# Shaping a minibinder against a phage tail protein

The starting design is a 73-residue minibinder set against a phage tail protein from Pseudomonadota, or possibly one domain of it. Every structure and outcome here is a computed prediction, and none is a laboratory measurement.

Target sequence: MIISFSPVRMEERLTLEVDGDVVVINGAPFDFTPLPEGATLPREAILSDWFPGDVERVDGELSLTVRLPHGANAPEATRFPSQATVTANGIVDLPAYDVELKAEPEVQQ

Starting design: SARDEARARAVDVARRLRPQLRPGVLSDLRLRFRMPDDDGVERDFGLSVSMLPDDGRIWVRDEDDGELTEVPV

Computed backbone of the complex, before any changes:
Amino acid sequence: MIISFSPVRMEERLTLEVDGDVVVINGAPFDFTPLPEGATLPREAILSDWFPGDVERVDGELSLTVRLPHGANAPEATRFPSQATVTANGIVDLPAYDVELKAEPEVQQ
Amino acid sequence: SARDEARARAVDVARRLRPQLRPGVLSDLRLRFRMPDDDGVERDFGLSVSMLPDDGRIWVRDEDDGELTEVPV
Repeated sequence: MIISFSPVRMEERLTLEVDGDVVVINGAPFDFTPLPEGATLPREAILSDWFPGDVERVDGELSLTVRLPHGANAPEATRFPSQATVTANGIVDLPAYDVELKAEPEVQQ
Repeated sequence: SARDEARARAVDVARRLRPQLRPGVLSDLRLRFRMPDDDGVERDFGLSVSMLPDDGRIWVRDEDDGELTEVPV
């Protein structure tokens, strides 16, 4: 499964889990197993606002976009997220929602 | 026929995807089945799926000739 992220400043957090072709958003399952090769499920038809893009299957792989919530101080990895290639079932590691302001960041030289 | 097979596949997909579809919005799930036609030549068969807002009825439309097939519950 190939997941792109659409970063958005919002208060609701995301827990993302993958189980085969099932995408679990904050505990709510969205099963895309029936989507065949070369099909496009438009975002308007999906029963959730968590999917701002179309869901497609290309070369056997689901390709989709998920909203990625972040705070006012989100790190660069969250504001410019890389595409994820998810091959294992389980919780997907996400970039941090925000940076904790309790300590100065380490400066790279 | 290959076209009849493509329509049957679209009906099955629509029935199995129904729980993921937003009710009350006319929207086209676009399906494209790459398969050999009746002459054995590989081609794409385009079909679209729409859900009615009032009762959740689903239709499959053949993109080539506009024929409509109602998806059974």

The binder meets the target with a helix, a loop and a strand. On its first helix, Val13 rests on target Pro36, Arg16 and Leu17 on target Pro34, and Gln20 on target Phe30 and Asp31. In its loop, Arg22 hydrogen-bonds to the target backbone and forms a salt bridge with target Asp49. Along its first strand, Ser27 touches target Glu44, Leu29 covers target Leu41 and Pro42, Arg30 pairs with target Thr40 and Asp54, and Leu31 and Phe33 lean on target Pro36.

Each mutant is built on the best design so far, called the parent. All swaps are in the binder.

## The first strand and its surroundings

Mutant 1 puts methionine in place of Leu29, which covers target Leu41 and Pro42, and phenylalanine in place of Leu31, which touches target Pro36. It scores above the start and becomes the parent. Met29 keeps only target Leu41, while Phe31 spans target Pro36 and Ala39. Binder Leu21 and Pro23 settle on target Ala45 and Leu47 respectively, and binder Arg32 gains a backbone hydrogen bond with target Gly38, though binder Phe33 leaves target Pro36. The broader ring may seat the strand better, but the two swaps cannot be judged separately.

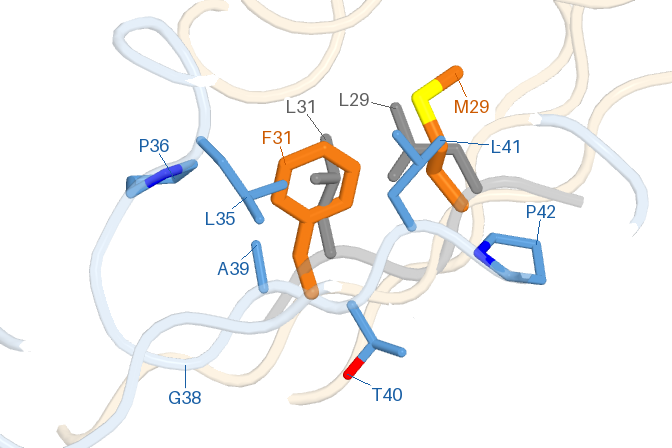
Methionine for Leu29 and phenylalanine for Leu31 near target Pro36, Ala39, Leu41 and Pro42, with old side chains gray, new ones orange and target residues blue. Dashes in these pictures mark polar contacts in a single prediction; the description keeps to bonds found in a majority of the models.

Mutant 2 has tryptophan in place of both Gln20 and Arg32, and valine in place of Leu21. Gln20 lies on target Phe30 and Asp31, Leu21 touches target Ala45, and Arg32 bonds through its backbone to target Gly38. The mutant comes out far behind in the prediction. Trp20 keeps the glutamine's contacts, but Val21 and Trp32 only graze the target, and binder Arg30 stops packing against target Thr40. Shorter reach in the loop and a loosened strand may outweigh contacts regained at target Pro36 and Pro42.

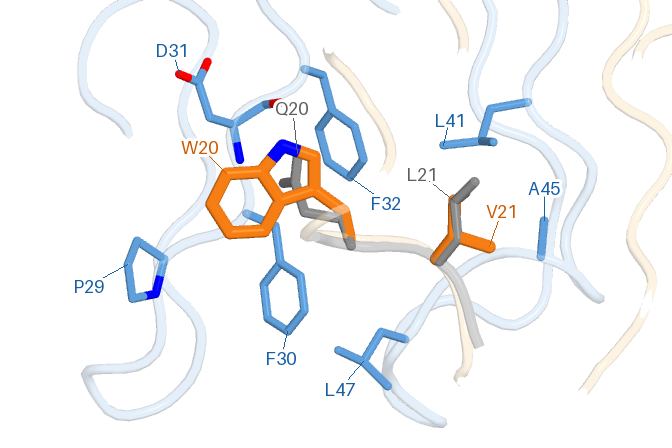
Tryptophan for Gln20 and valine for Leu21, beside target Phe30, Asp31, Ala45 and Leu47.

Mutant 3 carries proline in place of Gly46 and threonine in place of Trp59, on the second and third strands, neither in steady contact with the target. It scores above the parent, and both swaps carry forward. The new residues also stay off the interface, while binder Phe33 regains target Pro36 and binder Pro23 loses target Leu47. Any benefit is probably indirect, through the binder's own fold.

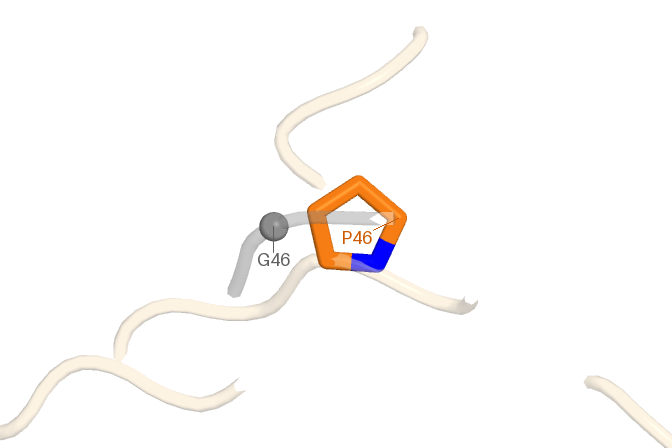
Proline for Gly46, with no target residue near enough to draw.

## The helix, the loop and the outlying surface

Mutant 4 places leucine at Ala2, glutamine at Arg16 and valine at Glu63. Of the old residues, only Arg16 touches the target, at Pro34. This one scores far below the parent. Gln16 keeps the same contact and the others make none, so the contacts do not explain the drop.

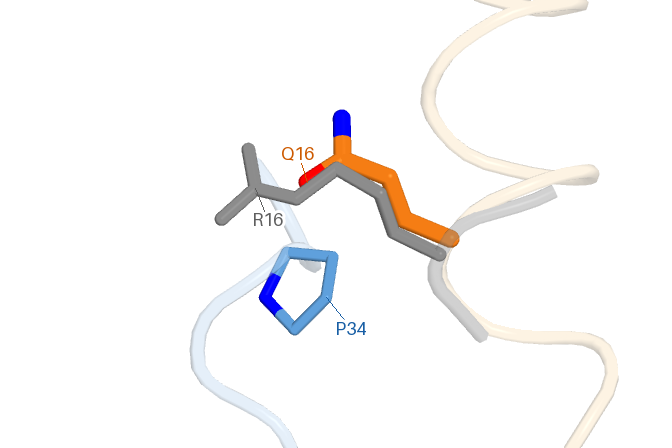
Glutamine for Arg16, next to target Pro34.

Mutant 5 has alanine in place of Asp4 on the helix and threonine in place of Glu70 on the fourth strand, both off the interface. It comes out behind. Neither new residue reaches the target, and the one contact change, binder Arg22 packing against target Ile46, offers no clear reason.

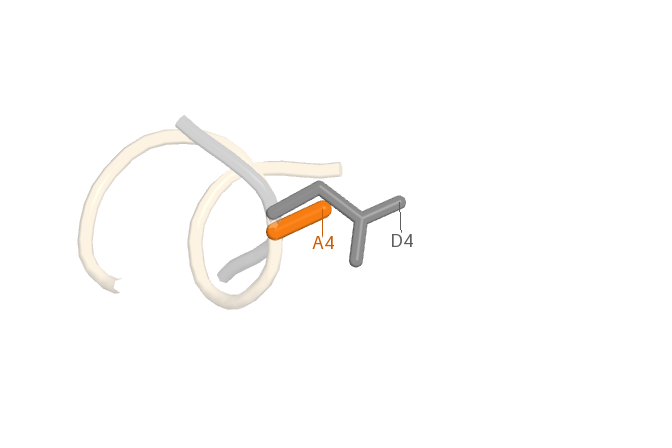
Alanine for Asp4, with no target residue in range.

Mutant 6 puts isoleucine in place of Arg22 and asparagine in place of Arg32. Arg22 hydrogen-bonds to the backbone of target Ala45, Ile46 and Ser48, lies on target Leu47 and pairs with target Asp49, whereas Arg32 by now only brushes target Glu37 and Gly38. The prediction puts the mutant far behind. Ile22 keeps the backbone bond to target Ala45 and packs along that stretch, but the other hydrogen bonds and the salt bridge vanish. Asn32 stays marginal, so losing the charged, hydrogen-donating tip of Arg22 is the likelier cause.

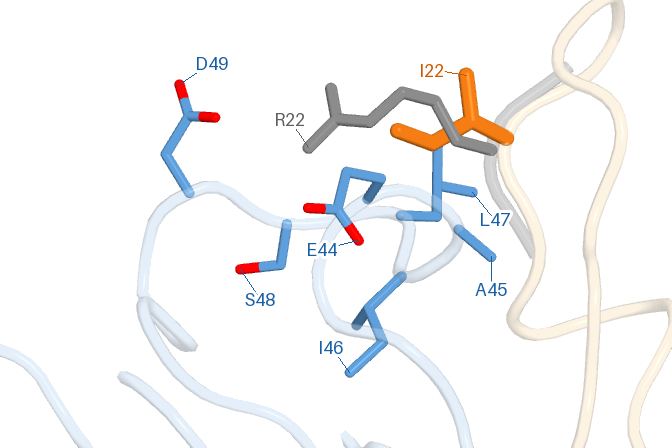
Isoleucine for Arg22, along target Glu44 to Asp49.

Mutant 7 combines glutamine in place of Arg16, on target Pro34, with threonine in place of Ser48 and valine in place of Glu63, both away from the target. It scores about level with the parent, which stays. The contacts are unchanged. Since mutant 4 shares two of these swaps, either its Leu2 is costly or Thr48 compensates here.

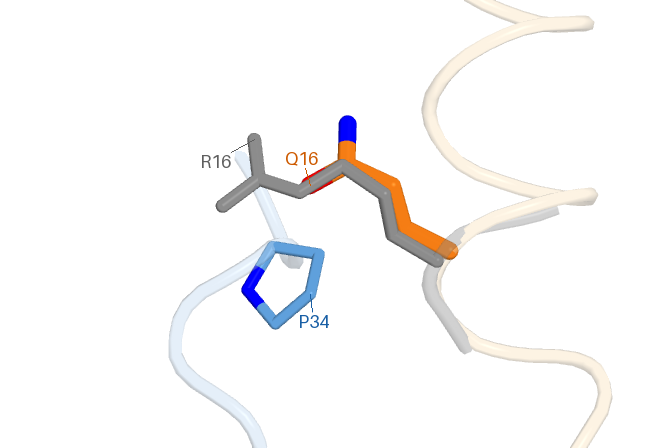
Glutamine for Arg16, facing target Pro34.

Mutant 8 has leucine in place of Arg16, on target Pro34, and tyrosine in place of Phe31, on target Pro36 and Ala39. It scores far below the parent. Both new residues keep those partners, but binder Arg30 loses its salt bridge to target Asp54. The added hydroxyl may suit this nonpolar patch poorly and shift the strand, although Leu16 could also contribute.

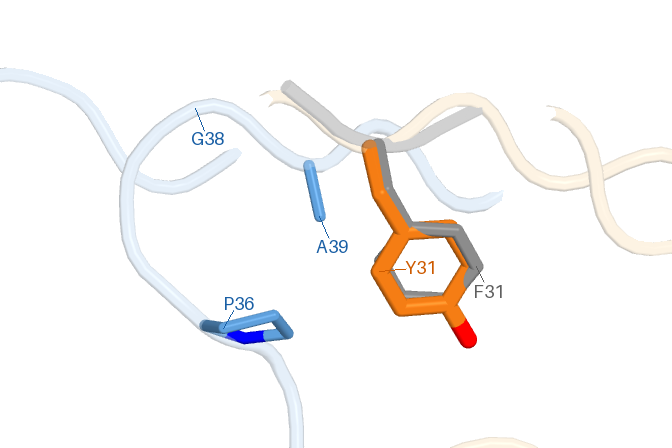
Tyrosine for Phe31, by target Pro36, Gly38 and Ala39.

Mutant 9 puts tyrosine in place of both Arg16, on target Pro34, and Leu21, on target Ala45. It comes out far behind, and the binder can no longer be placed reliably. With no contacts to read, crowding by either ring is only a guess.

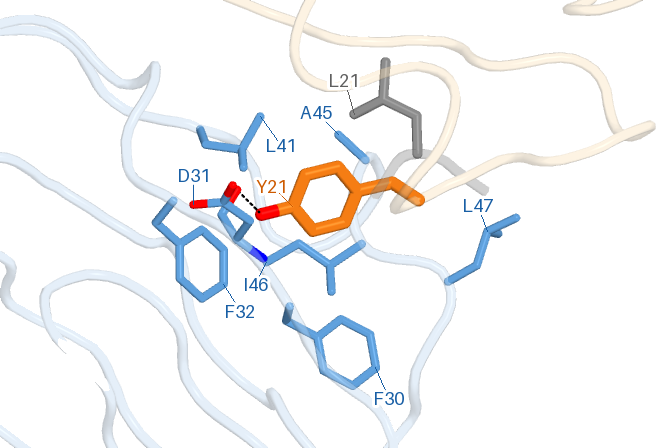
Tyrosine for Leu21, among target Phe32, Leu41, Ala45 and Leu47.

Mutant 10 has histidine in place of Arg22, the partner of target Asp49, and arginine in place of Met29, which lies on target Leu41. It scores far below the parent, with no dependable binding arrangement. Histidine is shorter than arginine and mostly uncharged, and Arg29 brings a charge to a hydrophobic contact, so either could be responsible.

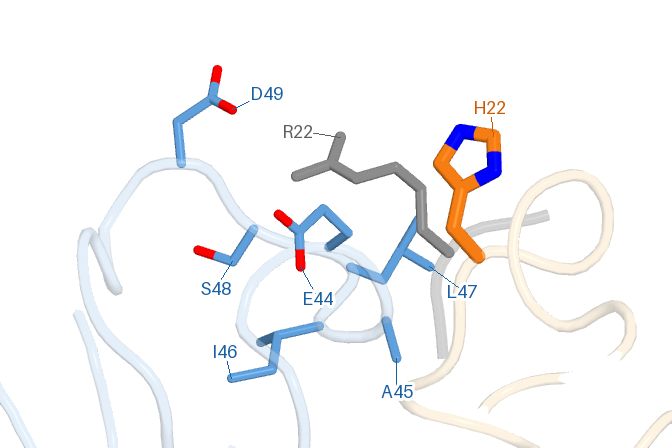
Histidine for Arg22, beside target Glu44 to Asp49.

Mutant 11 brings together alanine in place of Asp4, glutamine in place of Arg16 and threonine in place of Ser48. Only Arg16 contacts the target, at Pro34. The mutant comes out ahead in the prediction and becomes the parent. Gln16 stays on target Pro34, binder Val13 now reaches it too, and binder Pro23 returns to target Leu47, suggesting a snugger seat for helix and loop. Each swap has already appeared in a mutant that did not advance, so the gain seems to depend on the combination.

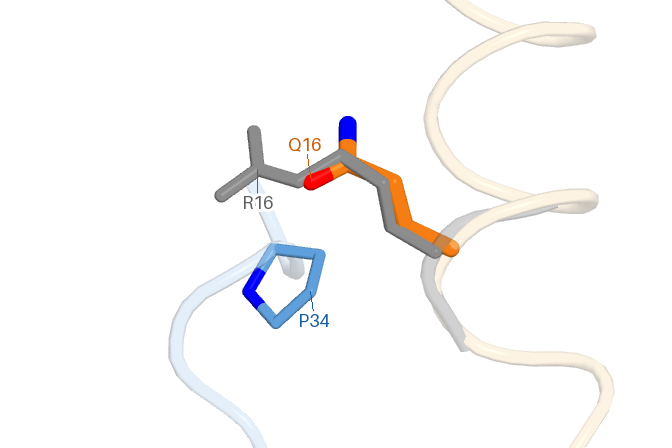
Glutamine for Arg16, shown with target Pro34.

## Around the loop and the strand edge

Mutant 12 has tryptophan in place of Asp28, which skims target Thr40 and Pro42, and tyrosine in place of Arg30, which packs and backbone-pairs with target Thr40 and forms a salt bridge with target Asp54. It falls far behind, and its position on the target is uncertain. Tyrosine cannot replace the charge pair, and two bulky rings may disturb the strand's alignment.

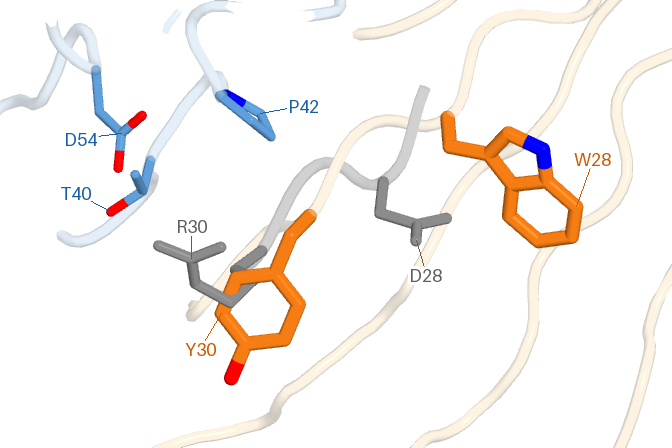
Tyrosine for Arg30 and tryptophan for Asp28, near target Thr40, Pro42 and Asp54.

Mutant 13 puts leucine in place of both Gln20 and Met29. Gln20 lies on target Phe30 and Asp31 and hydrogen-bonds to the latter's backbone, while Met29 touches target Leu41. It scores below the parent. Leu29 keeps its partner, and Leu20 adds target Phe32 and Leu41 but gives up that hydrogen bond. Among other gains and losses, binder Arg22 drops its bond to target Ser48. Extra hydrophobic packing apparently fails to repay the lost polar contacts.

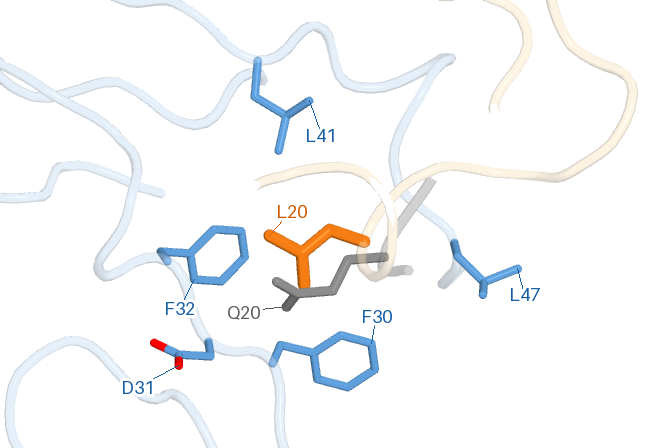
Leucine for Gln20, amid target Phe30, Asp31, Phe32, Leu41 and Leu47.

Mutant 14 has glutamate in place of Leu17, on target Pro34, tyrosine in place of Arg22, paired with target Asp49, and leucine in place of Phe31, on target Pro36 and Ala39. It comes out far behind, with no trustworthy placement. A charge against proline, a missing salt bridge and a smaller side chain on the strand are all plausible causes.

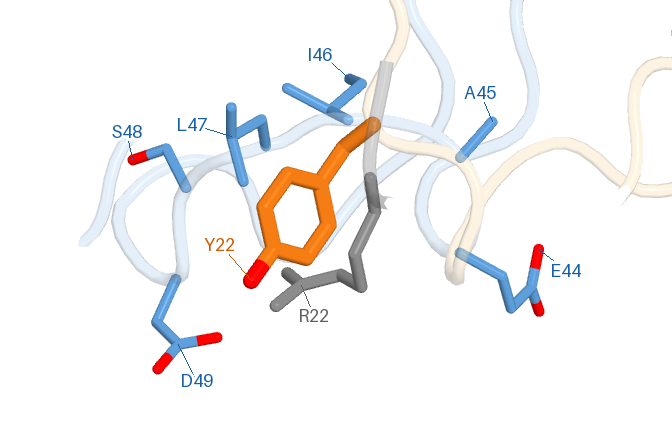
Tyrosine for Arg22, overlaid on the parent's pose beside target Glu44 to Asp49.

Mutant 15 carries isoleucine in place of Pro19, which grazes target Leu47, and tyrosine in place of Leu21, on target Ala45. It scores far below the parent and finds no convincing seat. Mutant 9 shares both Tyr21 and this result, which suggests the ring is too large there, though it is never tested alone.

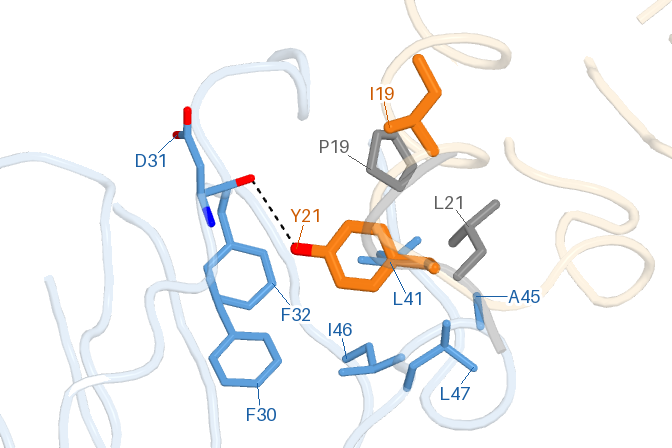
Tyrosine for Leu21 and isoleucine for Pro19, near target Phe30, Leu41, Ala45 and Leu47.

Mutant 16 puts threonine in place of both Asp44 and Glu70, and valine in place of Glu63, none of which steadily touches the target. It comes out behind. The new residues make no contacts either, while binder Pro23 leaves target Leu47 and binder Arg22 adds packing on target Ile46. These small shifts do not clearly explain the result.

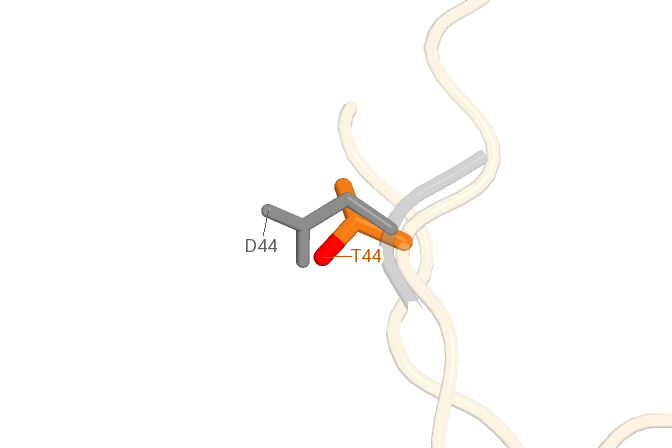
Threonine for Asp44, with no target residue close enough to show.

Mutant 17 has valine in place of Leu21, on target Ala45, and tryptophan in place of Met29, on target Leu41. It scores far below the parent. Trp29 spreads over target Leu41, Pro42 and Ala45, but Val21 hardly reaches the target and binder Pro23 loses target Leu47. As in mutant 2, valine seems too short, and the large indole may also displace the loop.

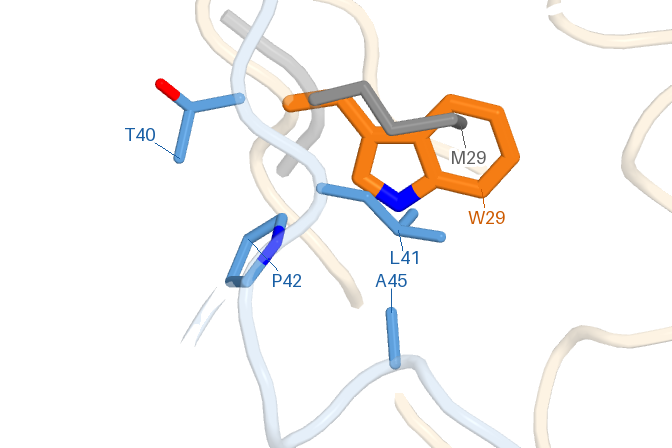
Tryptophan for Met29, against target Thr40, Leu41, Pro42 and Ala45.

## The whole interface

The best design is mutant 11, which scores far above the start and has a confidently predicted interface. It carries Met29 and Phe31 from mutant 1, Pro46 and Thr59 from mutant 3, and its own Ala4, Gln16 and Thr48.

Final design: SARAEARARAVDVARQLRPQLRPGVLSDMRFRFRMPDDDGVERDFPLTVSMLPDDGRITVRDEDDGELTEVPV

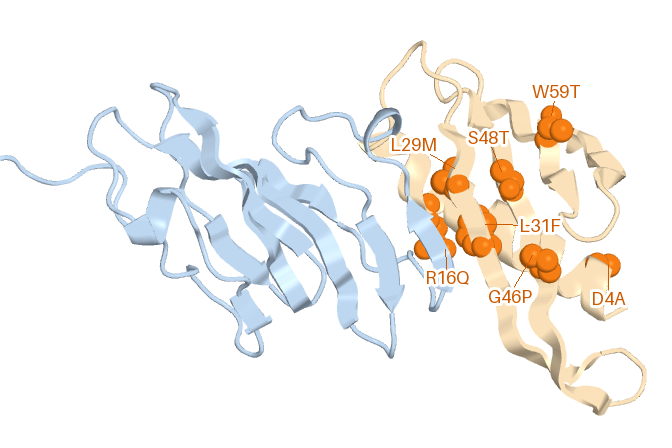
The final complex, with the target pale blue, the binder pale orange and side chains that differ from the start as orange spheres.

The predictions favor a binder that joins fitted hydrophobic packing to specific polar anchors. Target Pro34 and Pro36 take nonpolar cover from binder Val13, Leu17, Phe31 and Phe33, with glutamine or arginine alongside at position 16. Leucine at binder position 21 suits target Ala45, proline at 23 meets target Leu47, and methionine at 29 fits target Leu41. The binder's anchors are Gln20, hydrogen-bonded to the backbone of target Asp31; Arg22, holding target Asp49 and the backbone before it; and Arg30, paired with target Thr40 and Asp54.

The predictions disfavor designs that replace those anchors, put valine or tyrosine at binder position 21, bring charge to 17 or 29, or carry tryptophan at 29 or tyrosine at 31. Every mutant holds several swaps, so these preferences are inferences. Swaps away from the interface also move the prediction in both directions, and are best judged in the combination in which they will be used.